# Swapping residues in a nanobody against a bacterial DUF433 domain-containing protein

Target sequence: MGARQSTAEAVLSCVEQTQVQRTEHPHIVRIPGVCGGEPVIENTRISVRLIAGYYKAGMTVEEILRDYPHLAAAAVYDAISYYIDHQAEIEALIEANRIEHVLQRTGLQLGKDGIISRPNQA

Starting nanobody: EVQLVESGGGLVQPGRSLTLSCAASGFTVSSYFTGWYRQAPGKQRELVAAIYEYQTLYADSVKGRFTISRDNAKNSIYLQMNSLRPEDTALYYCAALLLDEPGWYWGQGTQVTVSS

Folding the sequences together gives this model.
Amino acid sequence: MGARQSTAEAVLSCVEQTQVQRTEHPHIVRIPGVCGGEPVIENTRISVRLIAGYYKAGMTVEEILRDYPHLAAAAVYDAISYYIDHQAEIEALIEANRIEHVLQRTGLQLGKDGIISRPNQA
Amino acid sequence: EVQLVESGGGLVQPGRSLTLSCAASGFTVSSYFTGWYRQAPGKQRELVAAIYEYQTLYADSVKGRFTISRDNAKNSIYLQMNSLRPEDTALYYCAALLLDEPGWYWGQGTQVTVSS
């Protein structure tokens, strides 16, 4: 059970410390329950997949930092470096997060005419 | 509370350009599916363009002419409409899908009329 449905406030005998799984990249960690355990920038919910997506779309690190001003530049560069070291993993995450798949996970479909609807809605 | 306010509509001649703006409050545009829909009289509302994270999506009828963009500092999205045609005449709505609070939010719309 990650922190998704509940806060870190557990029963007294089980006061939870988030179990941070460090990677070989100093700013990149995995935390069960945060973004499904994907690699994220430490102390944030900003995934490597997201940063890599912006990077592949042609955004500079400076442009990314304008959109996420709470991030350190070193962490953004480290996320890009992690992506380069783990391309197959991160590319699979990018594919799984295409707009079409995100809509499907919320129970919605994008029709050919651009109308977004719930399947099986009468 | 979530609000979306469109502006920038008007009457323009065919071949000209307009920029629509949508100011959002109550959520951060960078984190949600947001976009533009339009509705002409007697027709169904249709998607024009959408943006989600780094991804954009366009209706086929506007590809190459319209560009969606986002300014996170102003918490706003924009629609640059170039090479306007009479068929683009419609009420244009800003819309957002808040995935962690499932449901669509809509602005009141801004009218675009393309006519000689």

The site on the DUF433 protein was largely helical. Target R49, L50, G53, Y54 and D67 lay on one side, and a hydrophobic stretch including I99, V102 and L108 on the other. Numbering runs sequentially along each chain, and residues belong to the binder unless marked as the target's.

Nothing here was measured: all structures and binding effects are computational predictions. Each trial modified the best design so far, called the parent.

## Trial 1: Y54→W

Binder Y54, in CDR2, rested against target L50, G53 and Y54. With tryptophan in place, the binder was predicted to match the parent, which was kept. The larger ring also reached target A57 and I94, but L99 lost target T106, perhaps offsetting the gain.

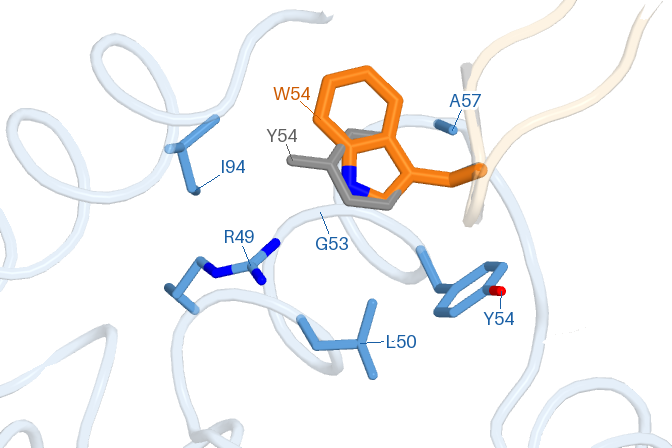
Y54→W beside target L50, G53, Y54, A57 and I94, with the old side chain gray, the new one orange and target residues blue. Here and below, any dashes link polar atoms that lie close in one sampled model; only those that persist from model to model count as bonds in the text.

## Trial 2: S30→R and W104→L

S30 in CDR1 had no steady partner, while W104 in CDR3 lay against target I116. The pair made predicted binding stronger and was carried forward.

R30 hydrogen-bonded to the backbone of target D67 and leaned on target Y68. L104 only grazed target I116, and E53 lost its backbone hydrogen bond to target Y54. Arginine's reach plausibly helped, though neither swap was tested alone.

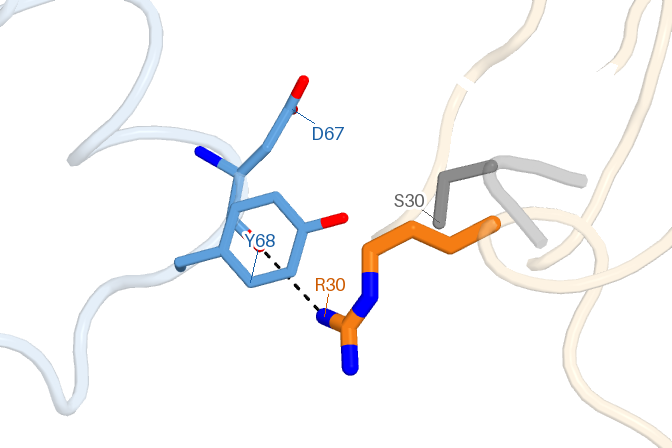
S30→R beside target D67 and Y68.

## Trial 3: R30→F

R30 engaged the target's D67 backbone and Y68. I'd call phenylalanine a predicted loser for binding the target. It still met target Y68, and L104 settled against target I116, but the ring could not donate a hydrogen bond, which was probably the cost.

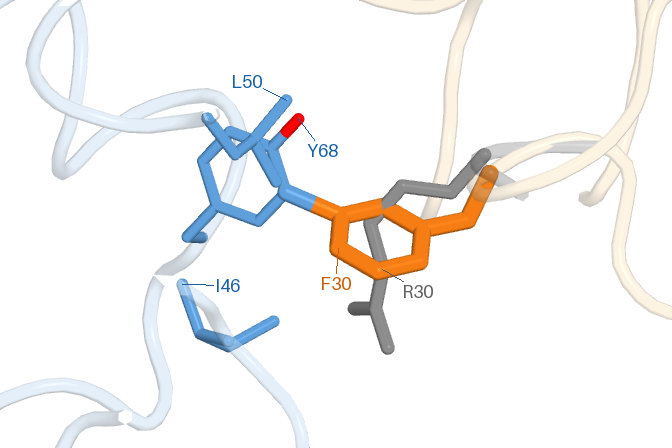
R30→F near target I46, L50 and Y68, with the old binder laid onto the new pose.

## Trial 4: Y54→F

This swap removed the hydroxyl from the ring facing target L50, G53 and Y54. The binder was predicted to underperform the parent. Phenylalanine kept the same partners, so the contacts did not explain the drop.

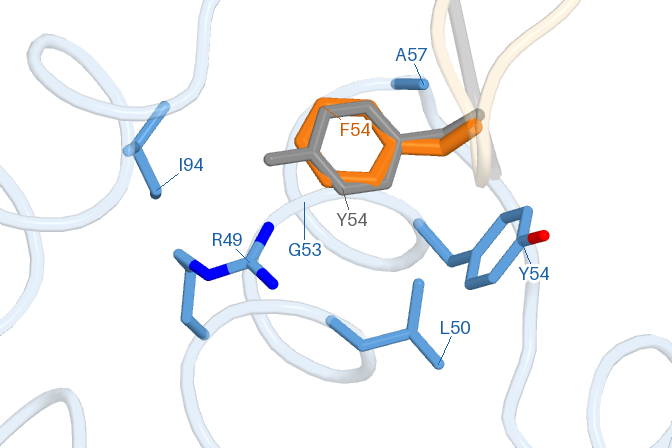
Y54→F beside target L50, G53 and Y54.

## Trial 5: E53→R

E53 in CDR2 formed a salt bridge with target R49 and touched target L50. Arginine made predicted binding much weaker. No reliable binding arrangement emerged, possibly because the swap put positive charge opposite positive charge.

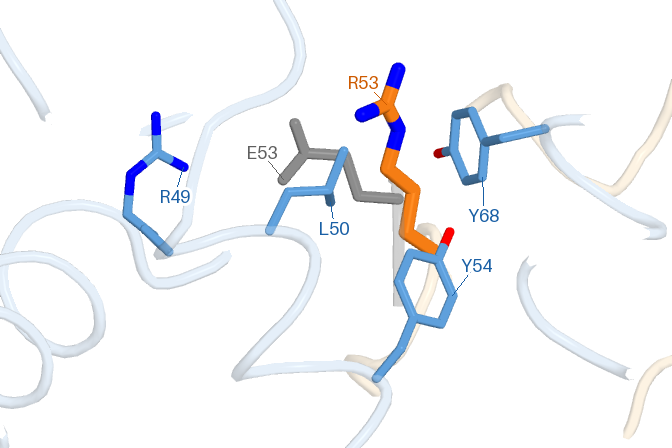
E53→R near target R49 and L50.

## Trial 6: E53→D and Q55→E

E53 paired with target R49. Nearby, Q55 hydrogen-bonded to the target backbone at N97 and I99 and lay against target R98 and I99. I'd call this pair a heavy loser for predicted binding. The binder could not be placed with confidence, leaving each swap's share unclear.

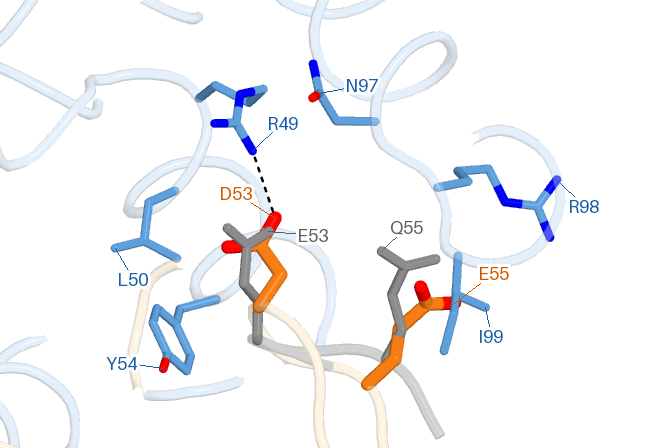
E53→D and Q55→E near target R49, N97, R98 and I99.

## Trial 7: E53→D

Here the acid facing target R49 and L50 was shortened on its own. With aspartate in place, the binder was predicted to underperform the parent. Both contacts survived and a backbone hydrogen bond to target Y54 appeared, so no missing contact explained it. The shorter side chain may have made the salt bridge less comfortable.

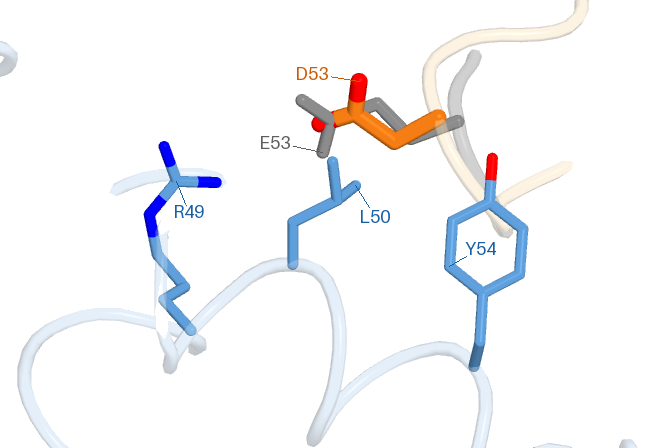
E53→D beside target R49, L50 and Y54.

## Trial 8: P102→G and L104→F

In CDR3, P102 brushed target R118 and L104 brushed target I116. The swaps left predicted binding about the same, and the parent stayed. F104 settled against target L108 and I116, while G102 had no steady partner. Glycine's flexibility may have cancelled any benefit from the added packing.

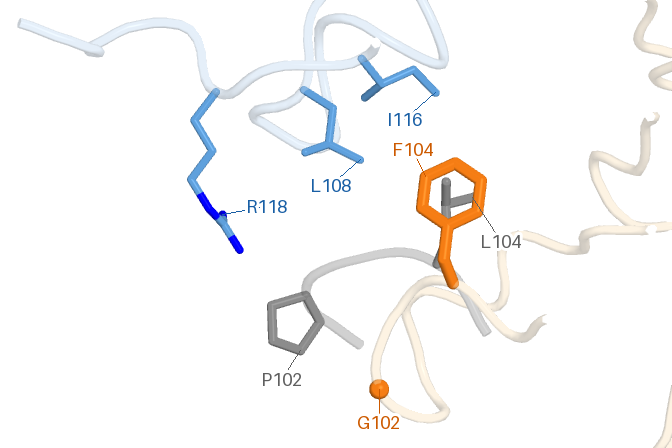
P102→G and L104→F near target L108, I116 and R118.

## Trial 9: F33→Y and Y54→W

F33 in CDR1 touched target I99, and binder Y54 covered target L50, G53 and Y54. I'd call the pair a predicted winner, and it became the parent.

Y33 extended to target V102 and L103, and W54 to target A57, although framework R70 lost its hydrogen bond to target Y54. Broader aromatic packing likely helped. Tryptophan alone had been neutral in the starting design, but Y33 was never isolated, so the credit stayed with the pair.

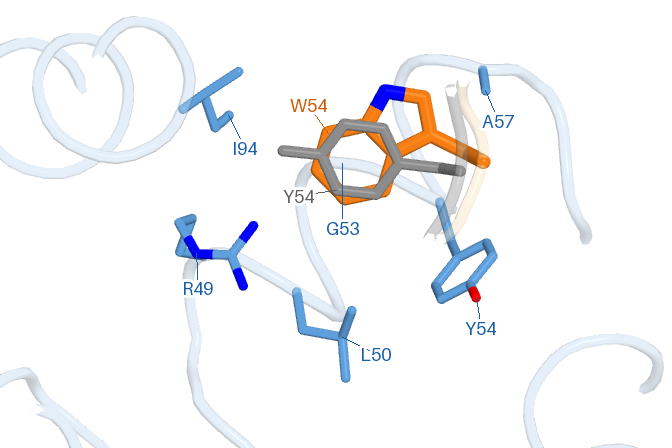
Y54→W beside target L50, G53, Y54 and A57.

## Trial 10: Q55→E

Q55 held the target backbone at N97 and I99. Glutamate made predicted binding weaker. It gained a salt bridge with target R98 but lost the bond to target N97. The binder shifted, parting E46 from target I115 and L57 from target I99. Unlike an amide, a carboxylate cannot donate a hydrogen bond, and the new charge pair apparently did not compensate.

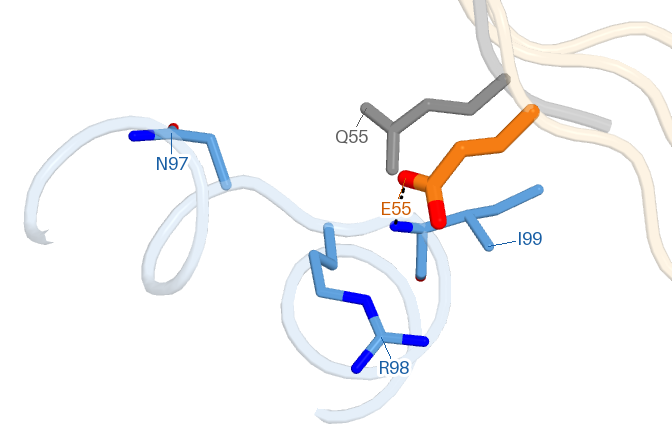
Q55→E beside target N97, R98 and I99.

## Trial 11: R30→H and Q55→E

Both old residues bonded to the target backbone, R30 at D67 and Q55 at N97 and I99. With these swaps in place, the binder was predicted to fall far below the parent. It moved and lost the bonds to target D67 and N97, along with packing against target L103 and A57. The drop exceeded that of Q55→E alone, suggesting that histidine was too short to replace arginine.

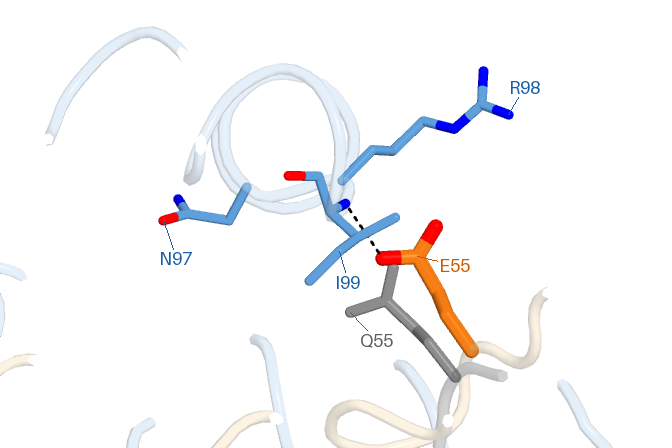
Q55→E near target N97, R98 and I99.

## Trial 12: Y52→L and Q55→I

Y52 in CDR2 covered target I99 and V102, next to Q55's bonds to the target backbone. The swaps made predicted binding much weaker, and no dependable pose emerged. Losing the ring, the amide or both could have been responsible.

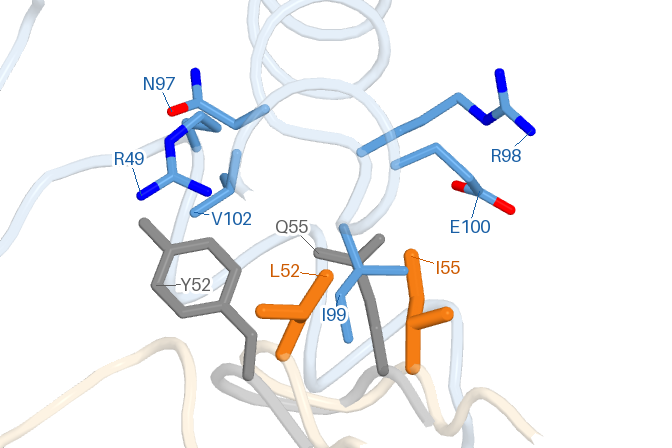
Y52→L and Q55→I near target N97, I99 and V102, with the variant laid onto the earlier pose.

## Trial 13: E53→D and Q55→L

E53 supplied the salt bridge to target R49, and Q55 the bonds to target N97 and I99. I'd call this pair a predicted loser by a wide margin. Its placement was uncertain. Aspartate alone had cost less in an earlier parent, so leucine's lack of a polar group probably added to the damage.

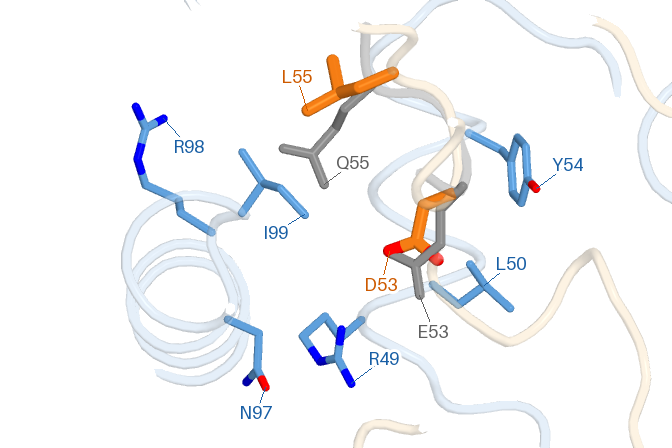
E53→D and Q55→L near target R49, N97 and I99.

## Trial 14: S31→D

S31 in CDR1 made no lasting contact. With aspartate in place, the binder was predicted to outperform the parent and replaced it. D31 only skimmed target Y68, and E46 lost target I115, so the contacts did not account for the gain.

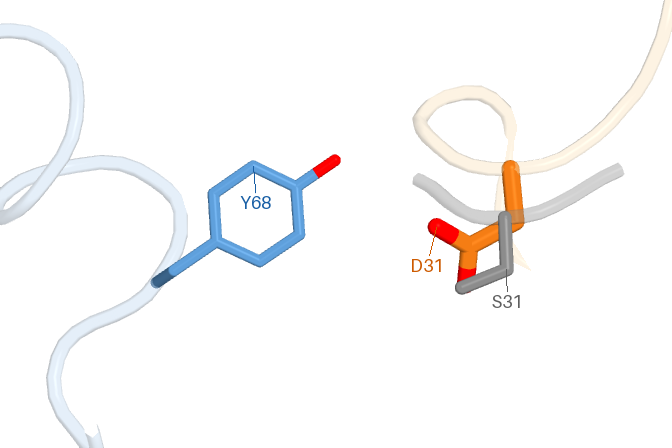
S31→D beside target Y68.

## Trial 15: W54→E and L97→N

W54 covered target L50, G53, Y54 and A57, while L97 in CDR3 met target T106 and L108. These swaps made predicted binding much weaker.

E54 retained only target Y54, and binder N97 only target T106. As the binder shifted, Y52 gained a hydrogen bond to target N97 and framework N72 lost one to target D67. Polar side chains probably suited these largely hydrophobic patches poorly.

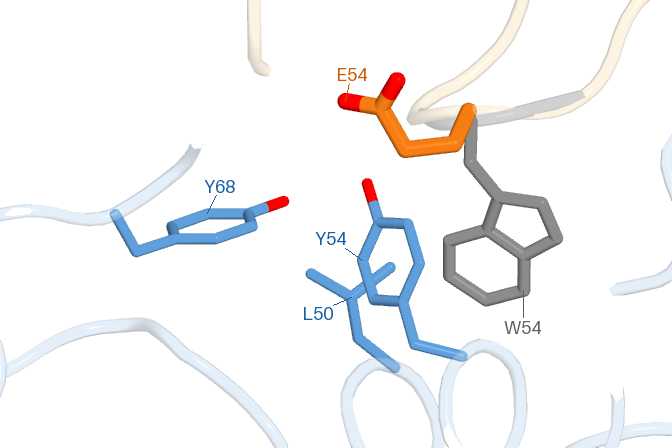
W54→E near target L50, Y54 and Y68, with the old binder laid onto the new pose.

## Trial 16: R30→K and A50→Q

R30 engaged target D67 and Y68, while A50 in CDR2 grazed target I99. I'd call the pair a heavy predicted loser.

K30 lost target D67, and Q50 made only glancing contacts. The binder moved, gaining some contacts but separating Y52 from target V102 and L57 from target I99. Lysine may have lacked arginine's bonding geometry, or glutamine may have crowded the interface.

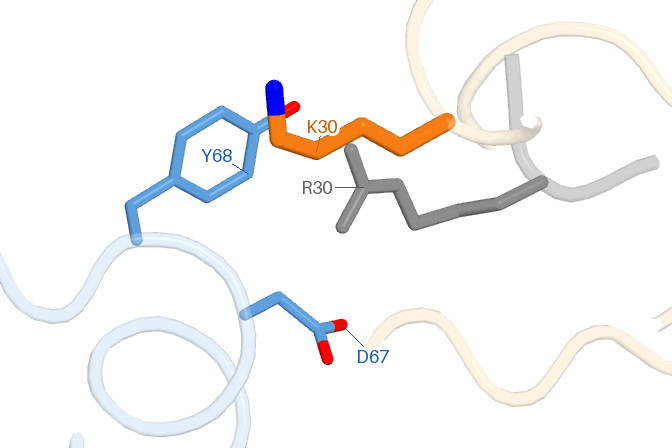
R30→K beside target D67 and Y68.

## Trial 17: L97→Y

L97 sat against target T106 and L108. With tyrosine in place, the binder was predicted to match the parent, which was kept. Y97 touched only target T106, suggesting some tolerance at this position.

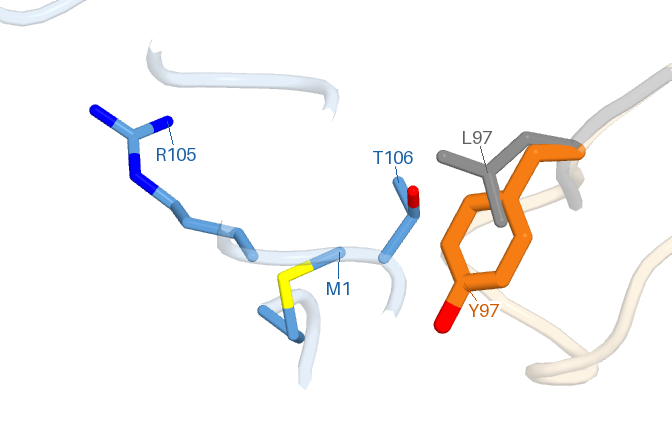
L97→Y near target R105 and T106, with the old binder laid onto the new pose.

## The resulting design

The best design came from trial 14 and carried S30→R, S31→D, F33→Y, Y54→W and W104→L. Its predicted binding was far better than the starting nanobody's, and its interface was modelled with confidence.

Final sequence: EVQLVESGGGLVQPGRSLTLSCAASGFTVRDYYTGWYRQAPGKQRELVAAIYEWQTLYADSVKGRFTISRDNAKNSIYLQMNSLRPEDTALYYCAALLLDEPGLYWGQGTQVTVSS

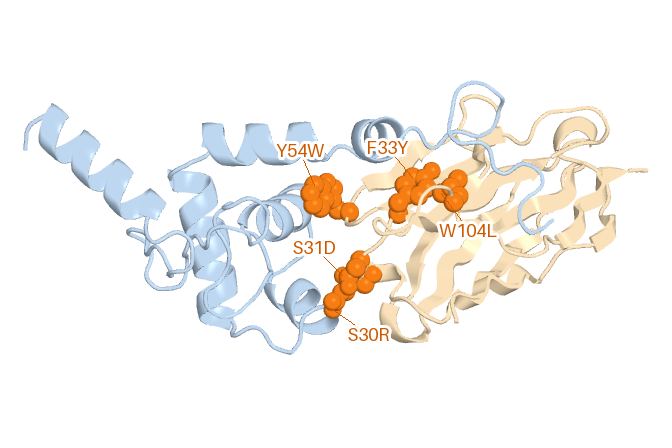
The final complex, with the target pale blue, the binder pale orange and side chains that differ from the start as orange spheres.

## What this target wants

The predictions favored an interface centered on CDR2: glutamate at 53 to pair with target R49, glutamine at 55 to bond with the target backbone, and tryptophan or tyrosine at 54 over the helix bearing target G53. Tyrosines at 33 and 52 covered the hydrophobic surface around target I99. In CDR1, the predictions favored arginine at 30 to reach target D67 and, for unclear reasons, aspartate at 31. CDR3 appeared more tolerant.

They argued against shortening or reversing the acid at 53, placing phenylalanine at 54, making 54 and 97 polar together, and giving up the bonds from 30 and 55 to the target backbone, even in exchange for a salt bridge.